Interviewer: One leucine on a helix of the target, a bacterial DUF86 domain-containing protein, is touched by every CDR loop of the starting nanobody.

The target is: MAEHHLTLLLEMLGLLERYRRTISRADMDTDREAWLKVKAALEVSAQCAIDLAMELVARRRLGSPQTYRETFGMLARAGILEAGLARELEGWAGLRNVLVHLYTTLDLDRVHAALGETAALRSFHALAARELLHHRP

The starting nanobody is: QVQLVESGGGLVQPGGSLRLSCAASRSISDVIYAGWYRQAPGKERESVASHYIPDFTYYADSVKGRFTISRDNAKNTVYLQMNSLKPEDTAVYYCTTFSGATSRFSWGQGTQVTVSS

Structure prediction before any mutation:
């Protein structure tokens, strides 16, 4: 389970970088396929981070979070995440909540900008891989 | 299939330097993630350094400030520059890559680094 989410997050990080380079902000207004690509990649990225955080909470026996945001806060209080990284990841959980509502008008400026704001996801992948998987032959 | 071959290991005195190379048999332009792991006798394999596209790097605390990962797409090679080497850096070092095109990891066979007087 952890290995699957770690692998999928890597795939998504590759797509986010590709879309950052190839899909303009203007494309999001006029090209439904481009919009769907960006939305889906961001949503799956955030969900992978949430699922990995829940695995870390369970592995460390930190309790039962009530919300996705709470999961990152629990890891910060336990000293597993630095407070700044946890705050950024809570922002990704917030973005995920916005993205899953199909009939909600999205702030496309913020959505497109998220393609370039992935440092927290990369930092978290490195941490989660270290904590959940140590052995790759 | 991508083959990875590590080189540059050997015996070095404490405080010395080595540069490890990981040569890929095909282009690495589609590689999203490259990493170096190490395994000392009787110990578990551990992550040493990681590079994520476009420019994020991660280092284990034990090597921060001493080791630098880099990659050269033109040469299809991933590097690990290892400075200020210590006896506890003695291990077999393995290179790995993750391809965005195939969604697969590749691993090298490893190169021995020995740090001793």
């Amino acid at each position: 389970m952890a290995e699957h989410h770690l692998t999928l997050l890597l795939e998504m990080l590759g797509l986010l970088e590709r879309y950052r380079r190839t899909i303009s902000r203007a494309d999001m207004d006029t090209d439904r396929e481009a919009w769907l690509k960006v939305k889906a990649a961001l949503e799956v990225s955030a969900q992978c981070a949430i699922d990995l955080a829940m695995e870390l909470v369970a592995r460390r026996r930190l309790g039962s979070p009530q919300t996705y945001r709470e999961t990152f806060g629990m890891l910060a209080r336990a000293g597993i995440l630095e407070a700044g990284l946890a705050r950024e990841l809570e922002g990704w959980a917030g973005l995920r909540n916005v993205l899953v509502h199909l009939y909600t008008t999205l702030d496309l400026d913020r959505v497109h900008a998220a393609l370039g704001e992935t440092a927290a996801l990369r930092s978290f992948h490195a941490l989660a891989a270290r904590e959940l998987l140590h052995h790759r032959p | 299939q991508v083959q990875l071959v590590e080189s540059g290991g050997g015996l070095v005195q404490p405080g010395g330097s080595l540069r490890l190379s990981c040569a890929a048999s095909r282009s690495i332009s589609d590689v999203i993630y490259a990493g170096w792991y190490r395994q000392a006798p009787g110990k578990e394999r551990e992550s040493v350094a990681s590079h994520y596209i476009p420019d994020f790097t991660y280092y284990a605390d034990s090597v921060k400030g001493r080791f630098t990962i880099s990659r050269d797409n033109a040469k299809n090679t991933v590097y690990l520059q290892m400075n200020s080497l210590k006896p506890e850096d003695t291990a077999v070092y393995y290179c790995t890559t993750f391809s965005g095109a195939t969604s697969r990891f590749s691993w090298g066979q490893g190169t021995q680094v020995t740090v001793s007087s």

Where is that leucine?

Designer: It is target Leu10, numbering each chain sequentially rather than by an antibody scheme. The site also takes in the helical stretch around Arg122 and the tail ending at Pro137. Every structure and binding effect here is computed, not measured.

Interviewer: What does the binder edit Asp55→Tyr do?

Designer: Asp55, in CDR2, has no lasting contact with the target. Even so, the design is predicted to bind far more weakly, with no reliable pose. Contacts don't explain this, though aspartate may help shape the loop's turn.

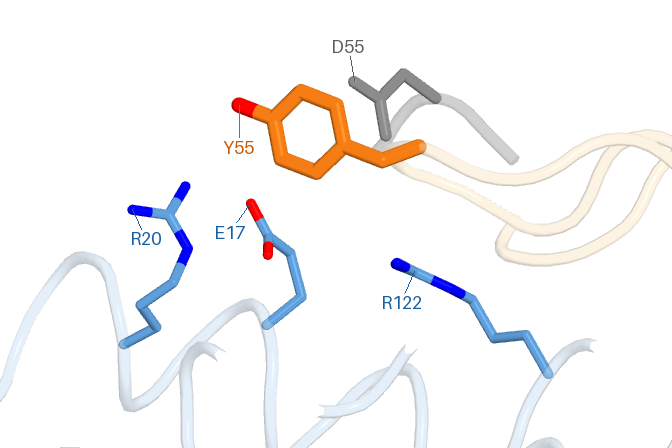
Asp55→Tyr is overlaid on the earlier pose near target Glu17, Arg20 and Arg122, with the old side chain gray, the new one orange and target residues blue. These views use one predicted model apiece and draw its polar contacts as dashes; the discussion ignores those that don't recur across predictions.

Interviewer: And Ile53→Tyr, in the same loop?

Designer: Ile53 rests against target Glu17, and its backbone hydrogen-bonds to target Arg122. This design is predicted to bind more weakly. Tyrosine still meets Glu17, but the hydrogen bond is gone, and binder Arg45 comes near the like-charged target Arg136. The bigger side chain may unseat the loop.

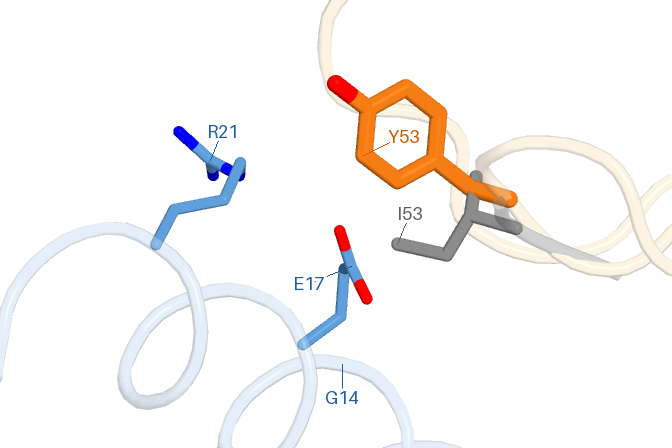
Ile53→Tyr is shown with target Gly14, Glu17 and Arg21.

Interviewer: How about Phe56→Ile?

Designer: The Phe56 ring, also in CDR2, lies against target Arg122 and Ser123. With isoleucine, predicted binding is much weaker, and no dependable pose emerges. A flat ring probably covers the long arginine side chain better than a branched group can.

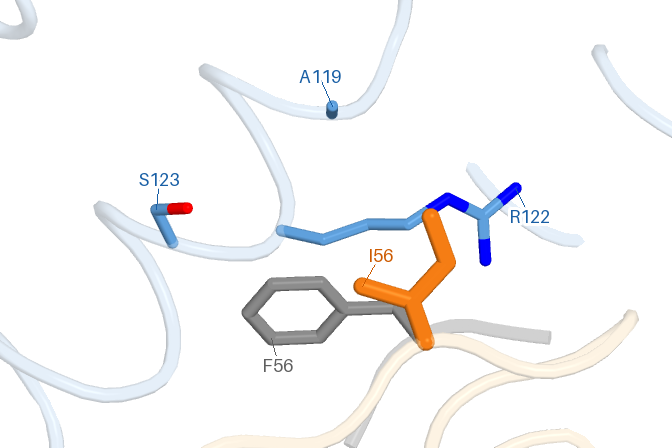
Phe56→Ile appears beside target Ala119, Arg122 and Ser123.

Interviewer: What happens with Tyr33→Trp?

Designer: Tyr33, in CDR1, touches target Leu10. The design is predicted to bind more tightly and becomes the running best. Tryptophan keeps the same partner, and its broader ring plausibly buries more of that greasy side chain.

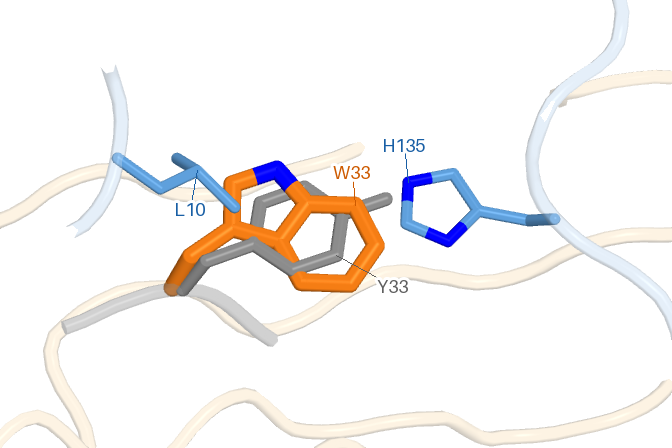
Tyr33→Trp is drawn with target Leu10 and His135.

Interviewer: With Trp33 in place, what of Ile53→Arg?

Designer: Isoleucine supplies the Glu17 contact and the backbone bond to Arg122. The arginine design is predicted to bind far more weakly and has no trustworthy pose. Pairing with Glu17 might seem attractive, but target arginines lie nearby too. Together with tyrosine, this suggests the position prefers a compact side chain.

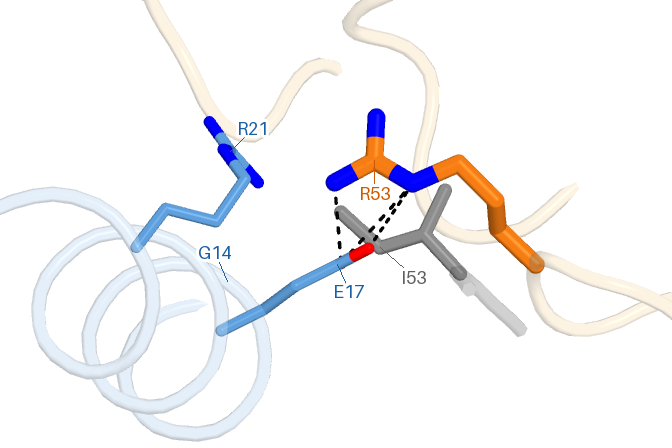
Ile53→Arg is seen near target Gly14, Glu17 and Arg21.

Interviewer: And Pro54→Trp?

Designer: Pro54, in CDR2, also leans on target Glu17. Much weaker binding is predicted, and the complex cannot be placed with confidence. Tryptophan may be too bulky so close to the helix, and the loop loses proline's stiffness.

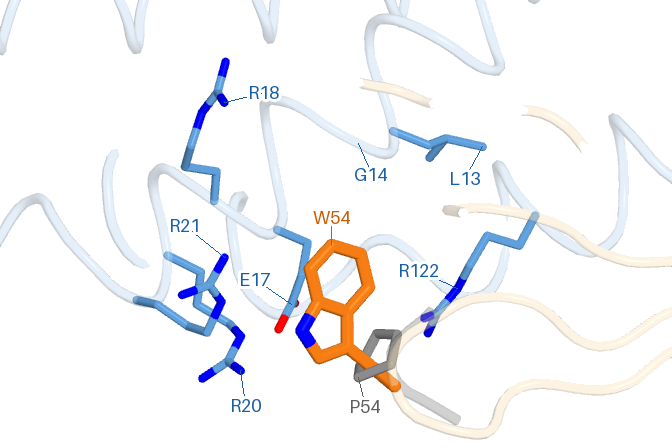
Pro54→Trp is overlaid on the earlier pose among target residues including Glu17, Arg20 and Arg122.

Interviewer: What does Phe56→Ala give?

Designer: This removes the ring that covers target Arg122 and Ser123. The design is predicted to bind far more weakly. Alanine reaches only Arg122, and a methyl group presumably buries too little surface.

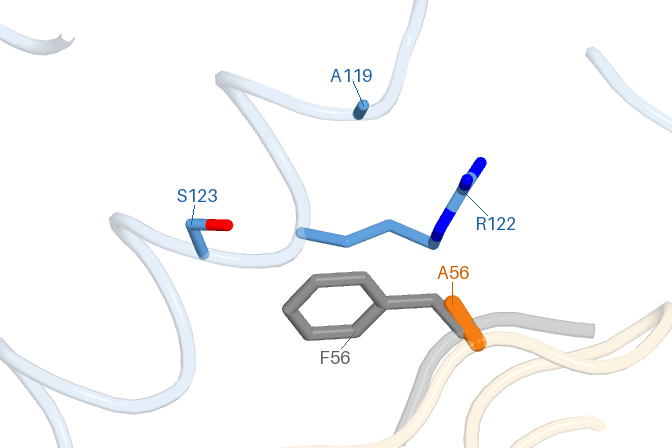
Phe56→Ala is shown with target Ala119, Arg122 and Ser123.

Interviewer: In CDR3, how does Phe105→Ser fare?

Designer: Phe105 is part of the cluster around target Leu10. Predicted binding weakens sharply. Serine makes no lasting contact, and although binder Ile32 now touches Leu10, that apparently cannot replace the ring's hydrophobic cover.

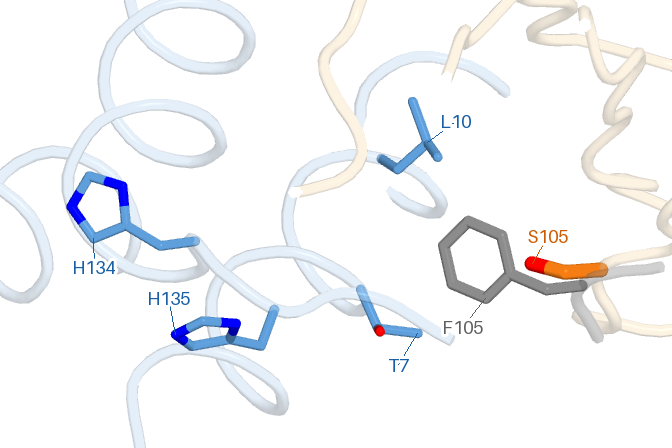
Phe105→Ser appears with target Thr7, Leu10, His134 and His135.

Interviewer: And Gly100→Leu?

Designer: Gly100, in CDR3, has no side chain and no regular partner on the target. With leucine, the design is predicted to bind more tightly, making it the running best. Leu100 settles against target Glu11, Gly14 and Leu15, while binder Ile32 picks up Leu10. Gly14 leaves room on the helix surface, which leucine likely helps fill.

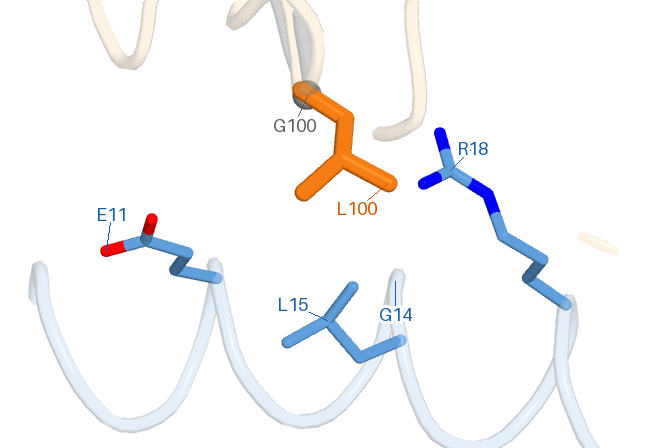
Gly100→Leu is drawn against target Glu11, Gly14, Leu15 and Arg18.

Interviewer: Carrying Trp33 and Leu100, what about Pro54→Arg?

Designer: Proline's partner is target Glu17. This design is predicted to bind much more weakly. The pose moves, and binder Ile32 leaves Leu10. Arginine touches Glu17 and hydrogen-bonds to the backbone of target Gly116, but sits near target Arg20 and Arg122. Repulsion may contribute, though the tryptophan result suggests that added bulk or losing proline is enough.

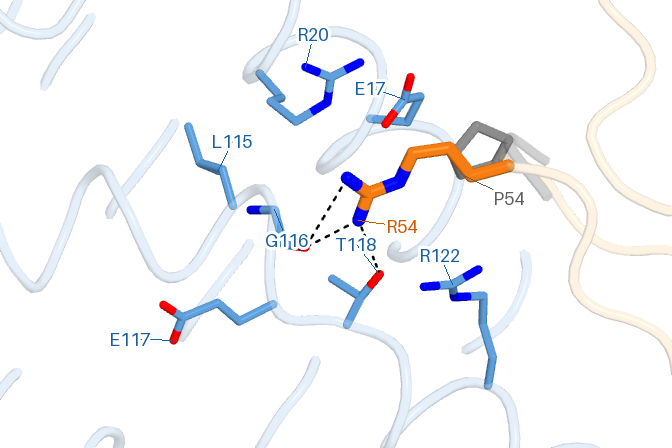
Pro54→Arg is shown near target Glu17, Arg20, Gly116 and Arg122.

Interviewer: What does Phe56→Ile do on this background?

Designer: The ring still spans target Arg122 and Ser123 beforehand. Again the design is predicted to bind far more weakly. This time there is a pose, in which isoleucine meets Arg122 but misses Ser123. The backbone bond from binder Ile53 to Arg122 reappears, seemingly without making up for the ring.

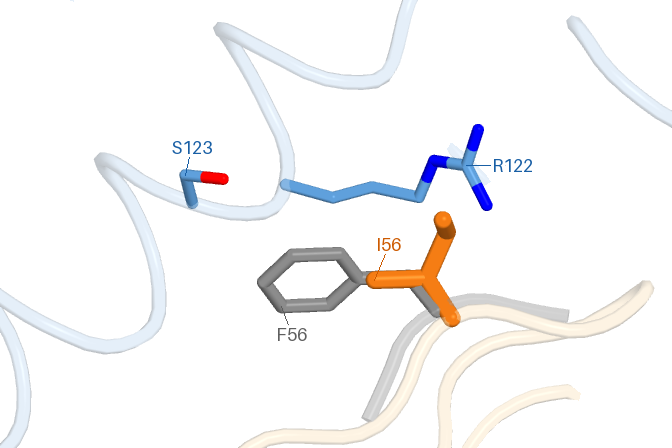
Phe56→Ile is seen beside target Arg122 and Ser123.

Interviewer: And Phe56→Glu?

Designer: That trades the ring on target Arg122 and Ser123 for a negative charge. The prediction is much weaker binding. Glutamate only grazes Arg122. Binder Tyr58 gains contact with Arg122 and a hydrogen bond to the Ser123 backbone, and binder Arg45 meets target His135. Covering this arginine seems to matter more than offering it an opposite charge.

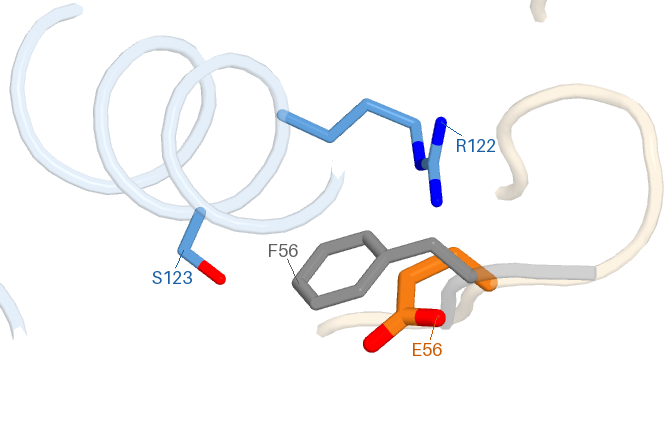
Phe56→Glu is drawn with target Arg122 and Ser123.

Interviewer: How does Phe98→Asn turn out?

Designer: Phe98, in CDR3, stretches across target Thr7, Leu10 and Glu11. With asparagine, the design is predicted to bind far more weakly, and its placement is uncertain. A small polar amide probably cannot cover that stretch of helix.

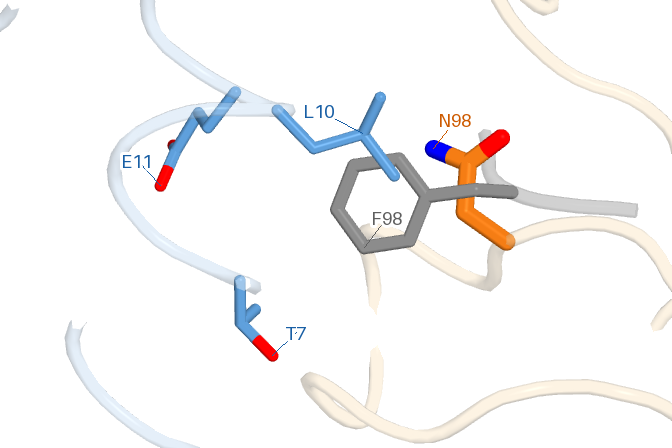
Phe98→Asn is overlaid on the earlier pose by target Thr7, Leu10 and Glu11.

Interviewer: What about Ile32→Val?

Designer: Ile32, in CDR1, touches target Leu10 and Gly14 at this stage. The design is predicted to bind more tightly and takes over as the running best. Valine, one carbon smaller, keeps only Gly14. Contacts alone don't explain the gain, though trimming may ease crowding against the helix.

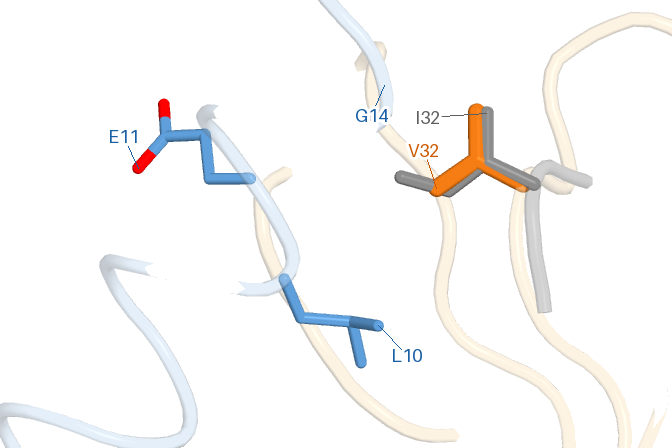
Ile32→Val appears with target Leu10, Glu11 and Gly14.

Interviewer: With Val32 added, what does Phe56→Trp do?

Designer: It enlarges the ring lying on target Arg122 and Ser123. Predicted binding is weaker, though the drop is milder than for the other edits here. Tryptophan keeps both partners and adds target Ala126. Elsewhere, binder Trp33 loses Pro137, and framework Tyr37 loses Arg136 and Pro137. An aromatic seems to suit the spot, but the larger one may tilt the binder off the target's tail.

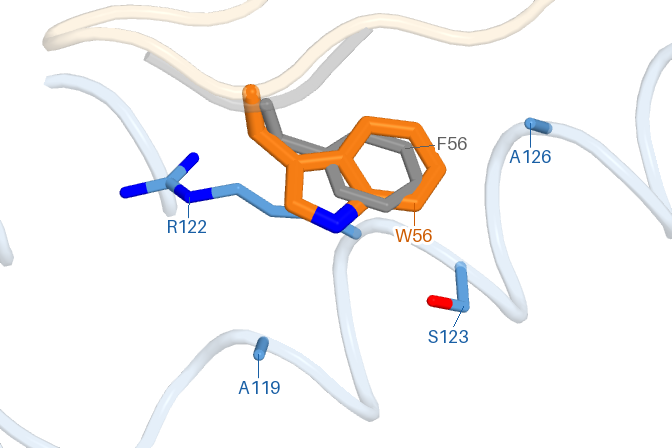
Phe56→Trp is shown with target Ala119, Arg122, Ser123 and Ala126.

Interviewer: And Phe105→Val?

Designer: In the running best, Phe105 bridges target Leu10 and Pro137. The valine design is predicted to bind much more weakly. Like serine, valine holds no lasting contact, so being hydrophobic appears insufficient without the ring's reach.

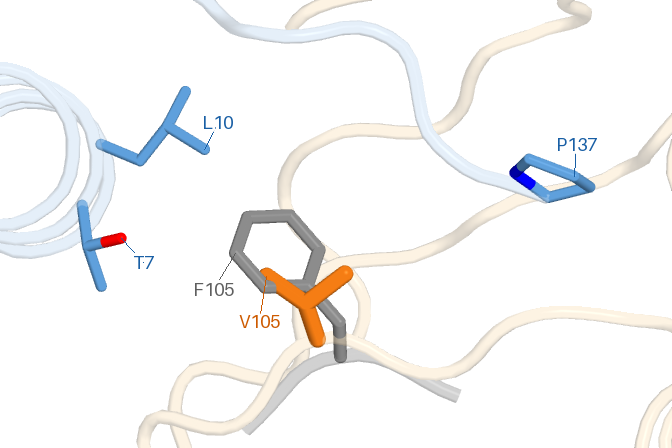
Phe105→Val is drawn near target Thr7, Leu10 and Pro137.

Interviewer: What comes of Tyr52→Phe?

Designer: Tyr52, in CDR2, nestles among target Leu10, Arg122, His125 and Ala126, hydrogen-bonding to His125 and the Ala126 backbone. Without its hydroxyl, the design is predicted to bind far more weakly. The ring now touches Leu10, Leu13 and Arg122, and both hydrogen bonds vanish. Binder Trp33, Tyr37 and Arg45 also lose contacts with the tail. The hydroxyl likely fixes the ring's position and, through it, the wider pose.

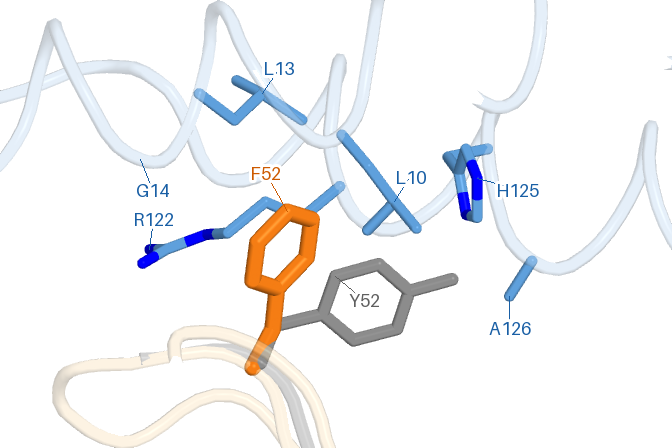
Tyr52→Phe is seen among target Leu10, Leu13, Arg122, His125 and Ala126.

Interviewer: And Phe98→Leu?

Designer: The ring covers target Thr7, Leu10 and Glu11. Here predicted binding is much weaker. Leucine retains only Leu10, with binder Phe105 picking up Thr7. Taken with asparagine, this suggests that the position needs the ring's breadth.

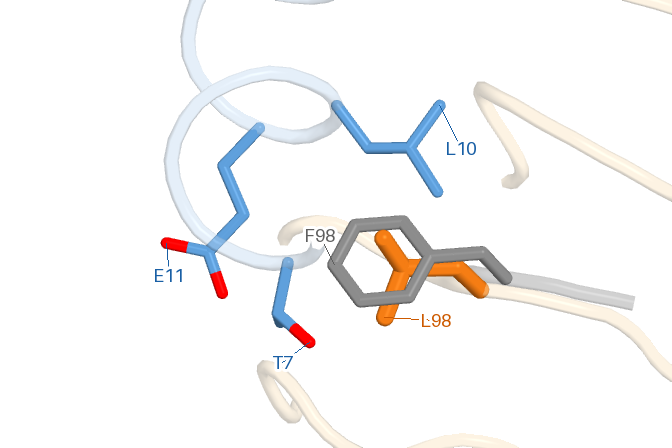
Phe98→Leu appears with target Thr7, Leu10 and Glu11.

Interviewer: Which design is best overall?

Designer: It is the one with Ile32→Val + Tyr33→Trp + Gly100→Leu. It is predicted to bind far more tightly than the start, with a confidently modelled interface.

Its sequence is: QVQLVESGGGLVQPGGSLRLSCAASRSISDVVWAGWYRQAPGKERESVASHYIPDFTYYADSVKGRFTISRDNAKNTVYLQMNSLKPEDTAVYYCTTFSLATSRFSWGQGTQVTVSS

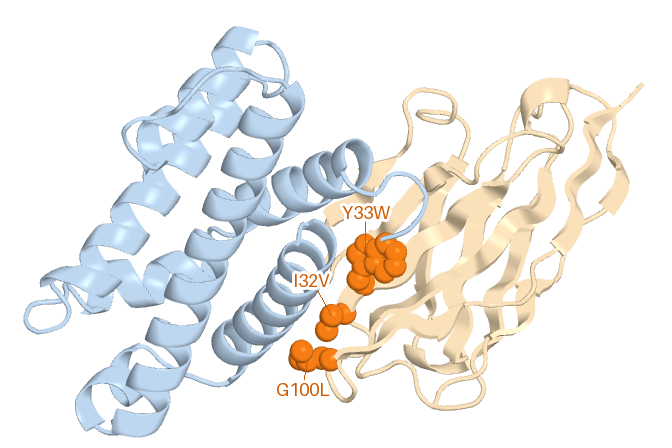
The whole final complex shows the target in pale blue, the binder in pale orange and the side chains that differ from the start as orange spheres.

Interviewer: What does this target want from a binder?

Designer: The predictions favor aromatic cover around target Leu10, from binder Trp33, Phe98 and Phe105, and from Tyr52 with its hydroxyl bonded toward target His125 and Ala126. Near target Gly14 they favor aliphatic side chains: a small valine at binder position 32, and a leucine at 100 that reaches Glu11, Leu15 and Arg18. Binder Phe56 is the best fit among those tried against target Arg122 and Ser123. Framework Tyr37, Glu44, Arg45 and Trp107 meet the target's tail, though no edit tests them.

The predictions disfavor shrinking the phenylalanines at binder positions 56, 98 and 105, removing the Tyr52 hydroxyl, or putting larger side chains in place of Ile53, Pro54 or Asp55. They also argue against adding a charge merely because the target has an opposite one nearby.